Mutating a nanobody against a clostridial D-ribose pyranase

Target, D-ribose pyranase from Clostridia (possibly one domain of it): MKKRGILNERISGAIAGLGHMDQMIICDAGFPVPKNTEKIDLALSSGIPSFKDTLKGVLSEMVVEKIVLAAETEKVSPQFYQWLREVFVNQECEVVPHAQLKELSKEVKFVIRTGEFIPYANILLIAASQPEGFKQGFDVEIK

Starting nanobody: DVQLQASGGGSVQAGGSLRLSCVASQNIDRFINVGWYRQVPGSQRERVALILYSYPYYAGSVEGRFTISRDNAKNSIYLQMNNLKPEDSAVYYCRALDDSPYWGQGTQVTVSS

A model of the two together, with the target as the first chain:
């Protein structure tokens, strides 16, 4: 058993494999994941898991420098959009039409599909290189 | 229902230091980000520092002088403010975000020349 962090085997490995500028998506239940894109499908049932719980898990282990959101998210789900902007205060944010987000999804390393039913609950995350404020050694001494 | 209680404000001379504390009524691990904001009368609140899980971020005006930290065992968020300047004078608010934002009460910081 891992001591902490993400327990899901596929997500843990996928995040560990991200380099600088690599891209991934967290999507709602309805998002059309491209045929040739790796899909980690978590959707169990309506609303389970939520987008927000999934994002919290990913951010506990992924450093993000930039996000891409659909313009339709702000228009149709404004409270959810505002929540995302309050999560990602320091990250660069690009807003594109939802159709363009679907095209970008063909080039990401993987997509995590949630059970989320909030309309347009989708985000593209771009991995940062080296976290300047996160330099800690292992919890154990090896000498 | 989450309550945040900020403390540690006061008056100091320019070049001095203060440490702000914010105690949460619940485990702070539940929050996706935690941070400090400040407000001068007649202005909007501005972000000073924020921890997105374990990654700290700072406003450019305080970088190198302020350090945000958290102590999960004490459900506490700290702001160490060094080399204080008169322009740092403001009411400082702690904030925590999960599905909704929660704000602490303000604590006044006054830096005199």
């Amino acid at each position: 058993m891992k001591k902490r962090g993400i327990l899901n085997e596929r997500i843990s490995g996928a995040i560990a494999g991200l380099g600088h500028m690599d891209q991934m998506i967290i999507c709602d239940a309805g998002f059309p994941v491209p045929k040739n894109t790796e899909k980690i499908d978590l959707a169990l049932s309506s609303g389970i898991p939520s987008f927000k719980d999934t994002l919290k898990g990913v951010l506990s282990e992924m450093v993000v420098e930039k996000i891409v959101l659909a313009a339709e998210t702000e228009k149709v789900s404004p409270q959810f959009y505002q929540w995302l902007r309050e999560v990602f205060v320091n990250q660069e944010c690009e807003v594109v039409p939802h159709a363009q987000l679907k095209e970008l999804s063909k080039e990401v390393k993987f997509v995590i599909r949630t059970g989320e039913f909030i309309p347009y609950a989708n985000i593209l995350l771009i991995a940062a290189s080296q976290p300047e404020g996160f330099k800690q050694g292992f919890d154990v001494e090896i000498k | 229902d989450v309550q945040l209680q900020a403390s540690g404000g006061g008056s100091v001379q320019a070049g001095g230091s203060l440490r702000l504390s914010c105690v949460a009524s619940q485990n702070i691990d539940r929050f996706i980000n935690v941070g400090w904001y400040r407000q001068v009368p007649g202005s909007q609140r501005e972000r000073v520092a924020l921890i997105l899980y374990s990654y700290p971020y700072y406003a450019g005006s305080v970088e190198g002088r302020f350090t945000i930290s958290r102590d999960n065992a004490k459900n506490s968020i700290y702001l160490q403010m060094n080399n204080l300047k008169p322009e740092d004078s403001a009411v400082y608010y702690c904030r925590a975000l999960d599905d909704s934002p929660y704000w602490g009460q303000g604590t006044q910081v006054t830096v005199s020349s």

The site spans two helical stretches of the target, one bearing Lys52, Leu55, Lys56, Leu59 and Ser60, the other Trp83, Glu86 and Val87. Loops add Val63, Val64, Phe88 to Gln91, and Gln130. Residues are numbered sequentially along each chain, without an antibody scheme.

All structures and binding effects here come from computation, not experiment. Each variant is made from the best design so far and compared with it.

1. What does Leu97→Ile do in CDR3? The binder's leucine rests against the target's Glu86 and Val87. Predicted affinity decreases sharply, and the model cannot place the variant reliably. Isoleucine is just as hydrophobic but branches closer to the backbone, so shape probably matters here.

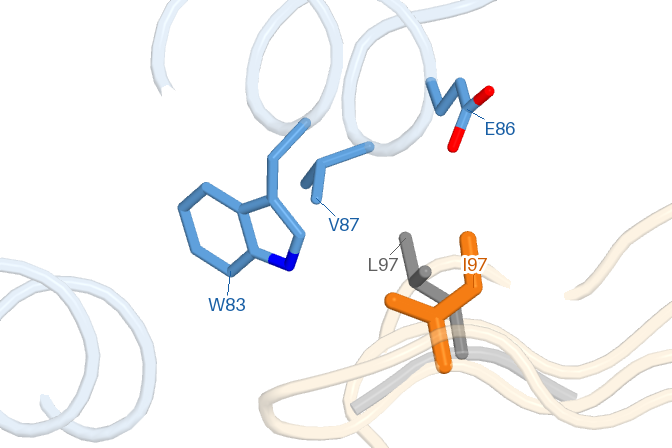
Leu97→Ile near the target's Trp83, Glu86 and Val87, with the old side chain gray, the new one orange and target residues blue. Dashes in these pictures mark polar contacts in a single prediction; the description keeps to bonds found in a majority of the models.

2. How does Pro56→Lys fare in CDR2? The binder's proline has no lasting contact with the target. The variant is less likely to bind, by the model, and its placement is uncertain. Contacts do not explain this, though proline may help hold the loop in shape.

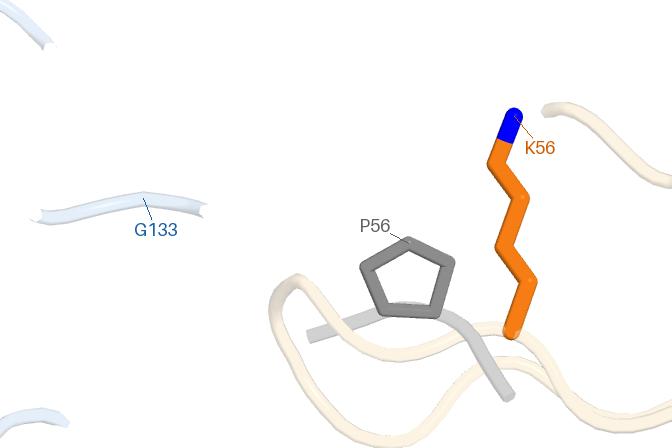
Pro56→Lys near the target's Gly133.

3. What follows from Asp99→Ile in CDR3? The binder's aspartate forms a salt bridge with the target's Lys56. The mutation is predicted to be very damaging, and no dependable complex emerges. Isoleucine cannot pair with lysine, and it probably suits this charged edge of the site poorly.

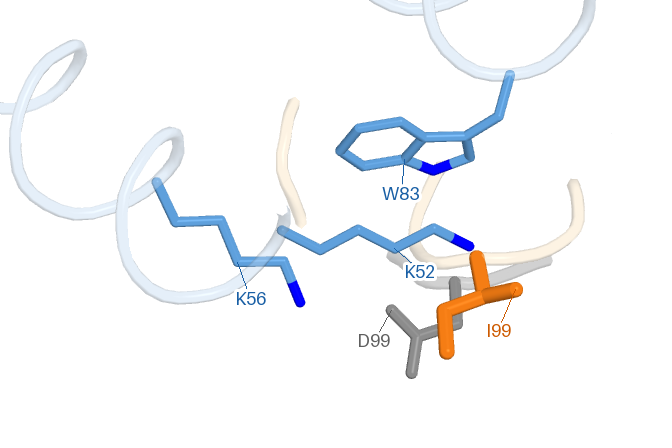
Asp99→Ile, laid onto the earlier design's pose, with the target's Lys52, Lys56 and Trp83.

4. What is the effect of Pro101→Glu, also in CDR3? The binder's proline only grazes the target's Glu86. Predicted affinity is much lower, and the binding geometry is unresolved. Repulsion between the two glutamates is a plausible cause.

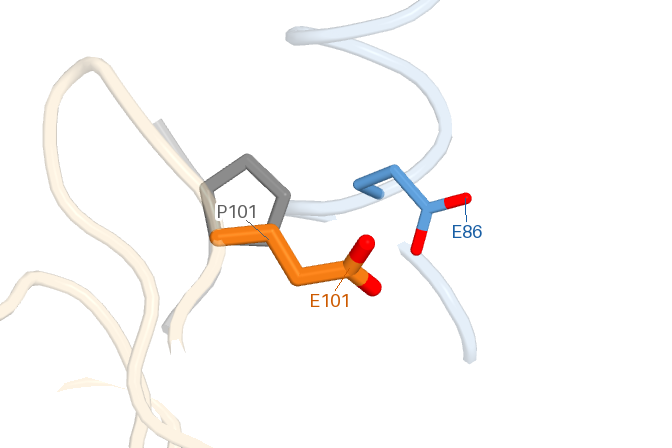
Pro101→Glu beside the target's Glu86.

5. What happens with Tyr53→Gly in CDR2? The binder's tyrosine lies against the target's Lys56, Leu59 and Ser60 and hydrogen-bonds to the Lys56 backbone. Predicted affinity increases greatly, and this becomes the best design so far. Gly53 just brushes Leu59 and Ser60, but other binder residues gain contacts: the Asp29 backbone hydrogen-bonds to Lys56, Leu52 meets Val87, and Tyr57 hydrogen-bonds to the Val64 backbone. Asp99 loses its salt bridge to Lys56. Removing the ring may let the surrounding loops settle better against the target.

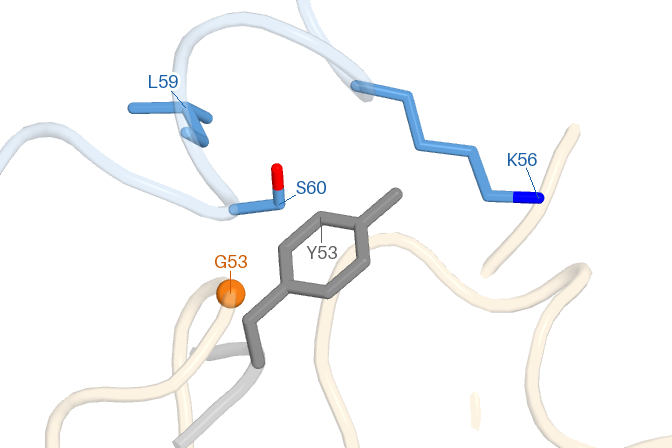
Tyr53→Gly with the target's Lys56, Leu59 and Ser60.

6. With Gly53 carried forward, what does Ile32→Phe do in CDR1? The binder's isoleucine nestles among the target's Leu55, Lys56, Leu59, Trp83 and Val87. By the model, the variant is far less likely to bind, and it finds no well-defined position. The rigid ring is probably too bulky for this hydrophobic patch between the helices.

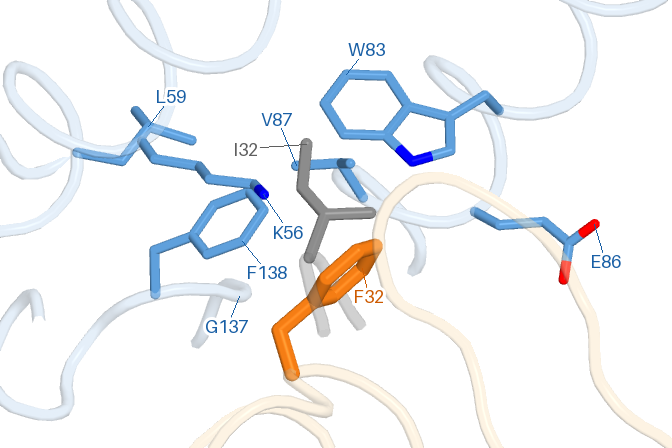
Ile32→Phe with the target's Lys56, Leu59, Trp83, Glu86, Val87, Gly137 and Phe138.

7. And Asn33→Gly, next along CDR1? The binder's asparagine hydrogen-bonds to the target's backbone at Glu86 and Val87. There is a large decrease in predicted affinity, with no trustworthy docking. Glycine has no side chain to make those bonds, and its flexibility may also loosen the loop.

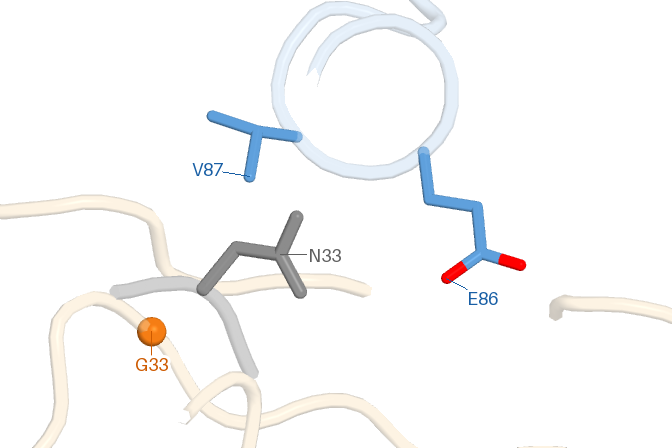
Asn33→Gly beside the target's Glu86 and Val87.

8. What comes of Arg95→Glu in CDR3? The binder's arginine makes a salt bridge with the target's Glu86. Predicted affinity is far lower. The new glutamate keeps no stable contact with the target, most likely because an attraction has become a repulsion.

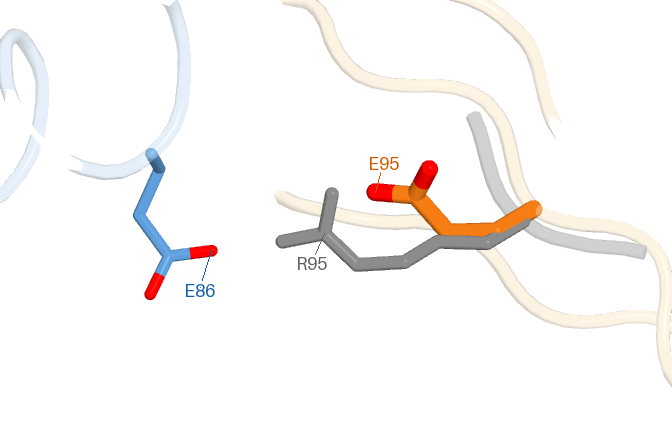
Arg95→Glu with the target's Glu86.

9. How does the design respond to Ile32→Glu? The binder's isoleucine again starts out against the target's Leu55, Lys56, Leu59, Trp83 and Val87. This mutation is predicted to be severely damaging, leaving the complex ill defined. Burying a charge among nonpolar side chains is probably costly, even with Lys56 nearby. Together with the phenylalanine variant, this suggests that both size and hydrophobicity count.

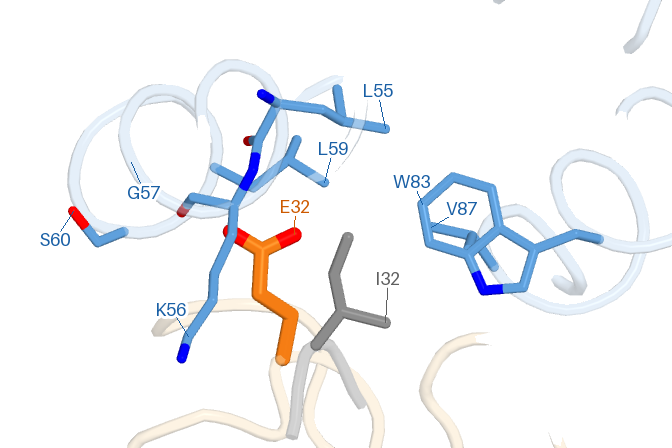
Ile32→Glu, laid onto the earlier design's pose, with the target's Leu55, Lys56, Gly57, Leu59, Ser60, Trp83 and Val87.

10. What does Leu52→Tyr bring to CDR2? The binder's leucine sits against the target's Leu59, Val87 and Phe88. The model finds the variant much less likely to bind and cannot settle on an arrangement. A longer aromatic side chain with a polar tip may not fit this nonpolar space.

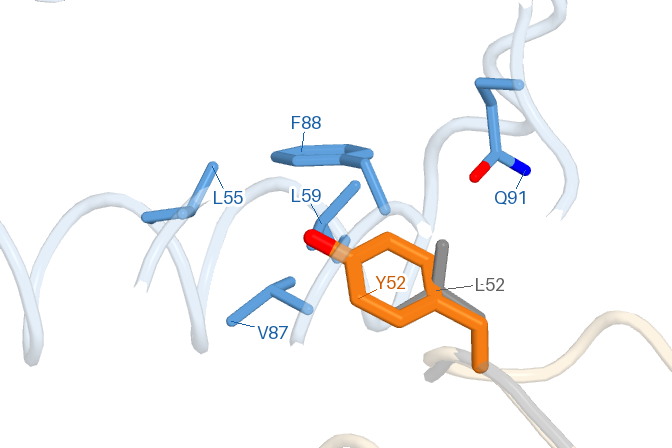
Leu52→Tyr, laid onto the earlier design's pose, with the target's Leu55, Leu59, Val87, Phe88 and Gln91.

11. What about Asp98→Tyr in CDR3? The binder's aspartate hydrogen-bonds through its backbone to the target's Trp83. Predicted affinity decreases. Tyr98 keeps that bond and adds one to the target's Asp53, but the binder's Tyr57 loses its bond to the Val64 backbone, and Asp99 loses the salt bridge it has been making with Lys52. These losses seem to outweigh the gain.

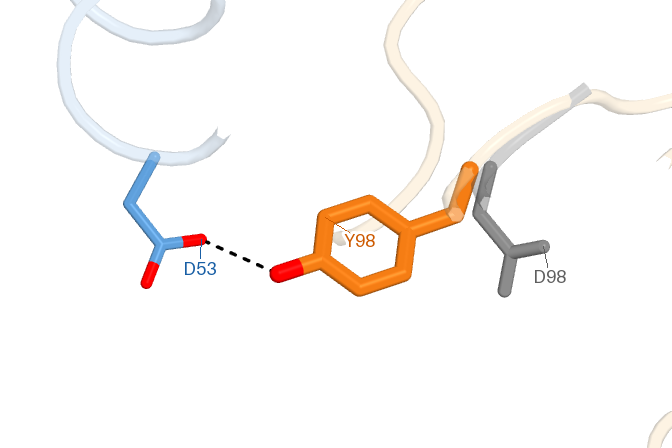
Asp98→Tyr with the target's Asp53.

12. How does Leu52→Ile compare? The binder's leucine touches the target's Leu59, Val87 and Phe88. Predicted affinity is lower with its isomer. Ile52 contacts Val89 instead, and the binder's Tyr57 no longer bonds to the Val64 backbone. As with tyrosine, a different shape appears to miss the fit that leucine achieves.

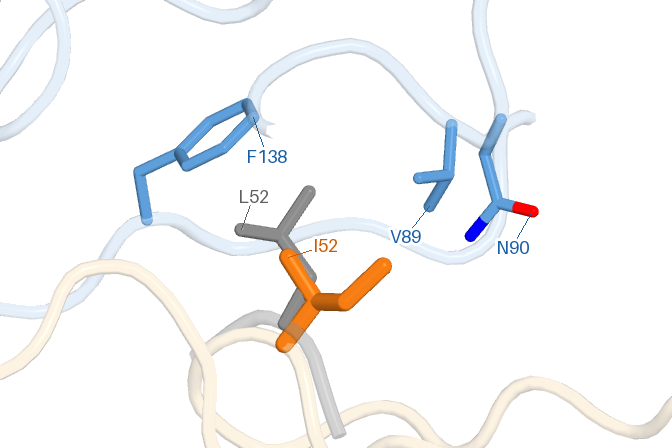
Leu52→Ile, with the old binder laid onto the new pose, near the target's Val89, Asn90 and Phe138.

13. What results from Phe31→Trp in CDR1? The binder's phenylalanine makes only glancing contact with the target's Lys56. The mutation is predicted to be highly damaging. Trp31 holds no consistent contact, and although the binder's Asp98 gains a salt bridge to Lys56, Asp29 loses its bond to that lysine, Ile32 leaves Trp83, and Tyr57 lets go of Val64. The larger ring may displace CDR1 and shift the whole interface.

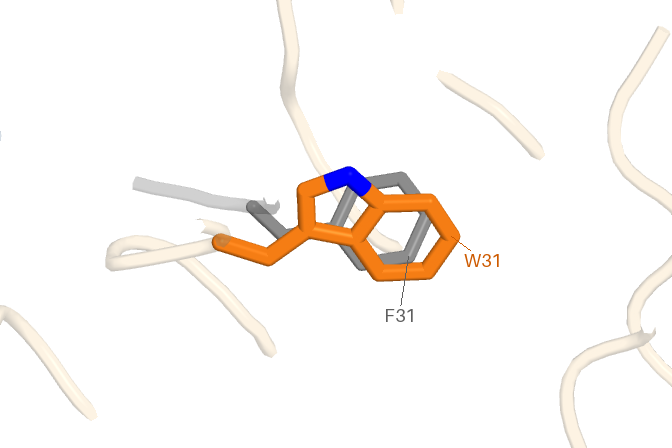
Phe31→Trp, with no target residue close enough to be drawn.

14. Does Ser54→Tyr in CDR2 make a difference? The binder's serine hydrogen-bonds to the backbone of the target's Ser60. The mutation is predicted to be tolerated, with about the same outcome, and is not carried forward. Tyr54 leans on Ser60 instead, so packing apparently makes up for the hydrogen bond.

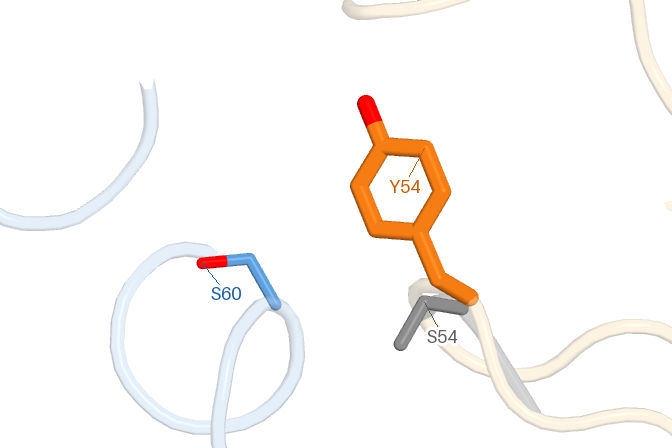
Ser54→Tyr beside the target's Ser60.

15. What happens with Pro101→Leu in CDR3? The binder's proline lightly touches the target's Glu86. The mutation is predicted to be advantageous and joins Gly53 in the best design so far. Leu101 itself still only skims Glu86, but the binder's Arg95 gains a hydrogen bond to that residue's backbone, and framework Arg47 moves from Val89 to Asn90. Replacing proline may let CDR3 adjust, without the negative charge that glutamate brings here.

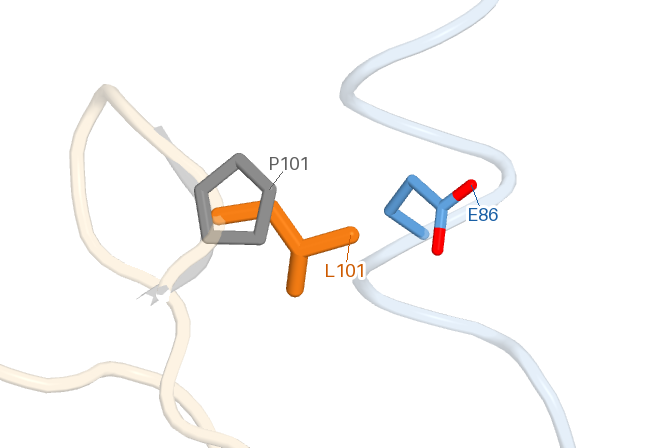
Pro101→Leu beside the target's Glu86.

16. On that background, what does Asp98→Met do? The binder's aspartate uses its backbone to bond with the target's Trp83. Predicted affinity decreases steeply, and the model offers no reliable placement. A backbone contact does not explain this. Since tyrosine also does worse, aspartate may help shape the loop or suit the target's nearby lysines.

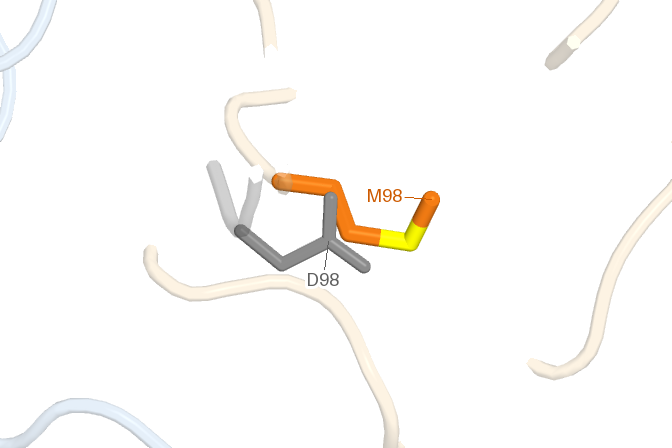
Asp98→Met, with no target residue close enough to be drawn.

The best design overall carries Tyr53→Gly and Pro101→Leu. Its predicted affinity is much higher than that of the starting nanobody, and its interface is modelled with confidence.

Final nanobody: DVQLQASGGGSVQAGGSLRLSCVASQNIDRFINVGWYRQVPGSQRERVALILGSYPYYAGSVEGRFTISRDNAKNSIYLQMNNLKPEDSAVYYCRALDDSLYWGQGTQVTVSS

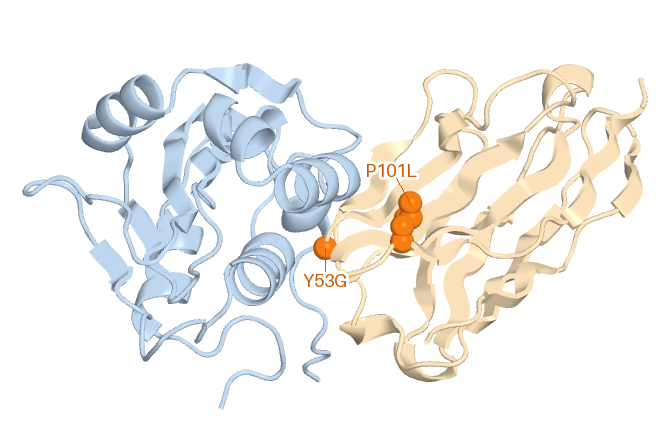
The whole final complex, with the target pale blue, the binder pale orange and the changes at Gly53 and Leu101 as orange spheres.

What does this target want from a binder? The predictions favor a closely fitted aliphatic center: the binder's Ile32, Leu52 and Leu97 against the surface around the target's Leu59, Trp83, Val87 and Phe88. Around it they favor binder residues that pair with polar groups: Asn33 with the backbone at Glu86 and Val87, a positive Arg95 with Glu86, and a negative Asp99 near Lys52 and Lys56. The binder's Tyr57, untested by mutation, reaches Val64, Asn90 and Gln91, and loses its Val64 bond in several poorer variants.

Elsewhere on the binder, the model prefers glycine to tyrosine at 53 and leucine to proline at 101, both apparently helping through contacts made by other residues. Position 54 accepts serine or tyrosine, while Phe31, Pro56 and Asp98 do better than the replacements tried. The predictions argue against aromatic rings at 32 and 52, a charge at 32, acidic side chains facing the target's Glu86, and even swapping leucine for isoleucine at 52 or 97.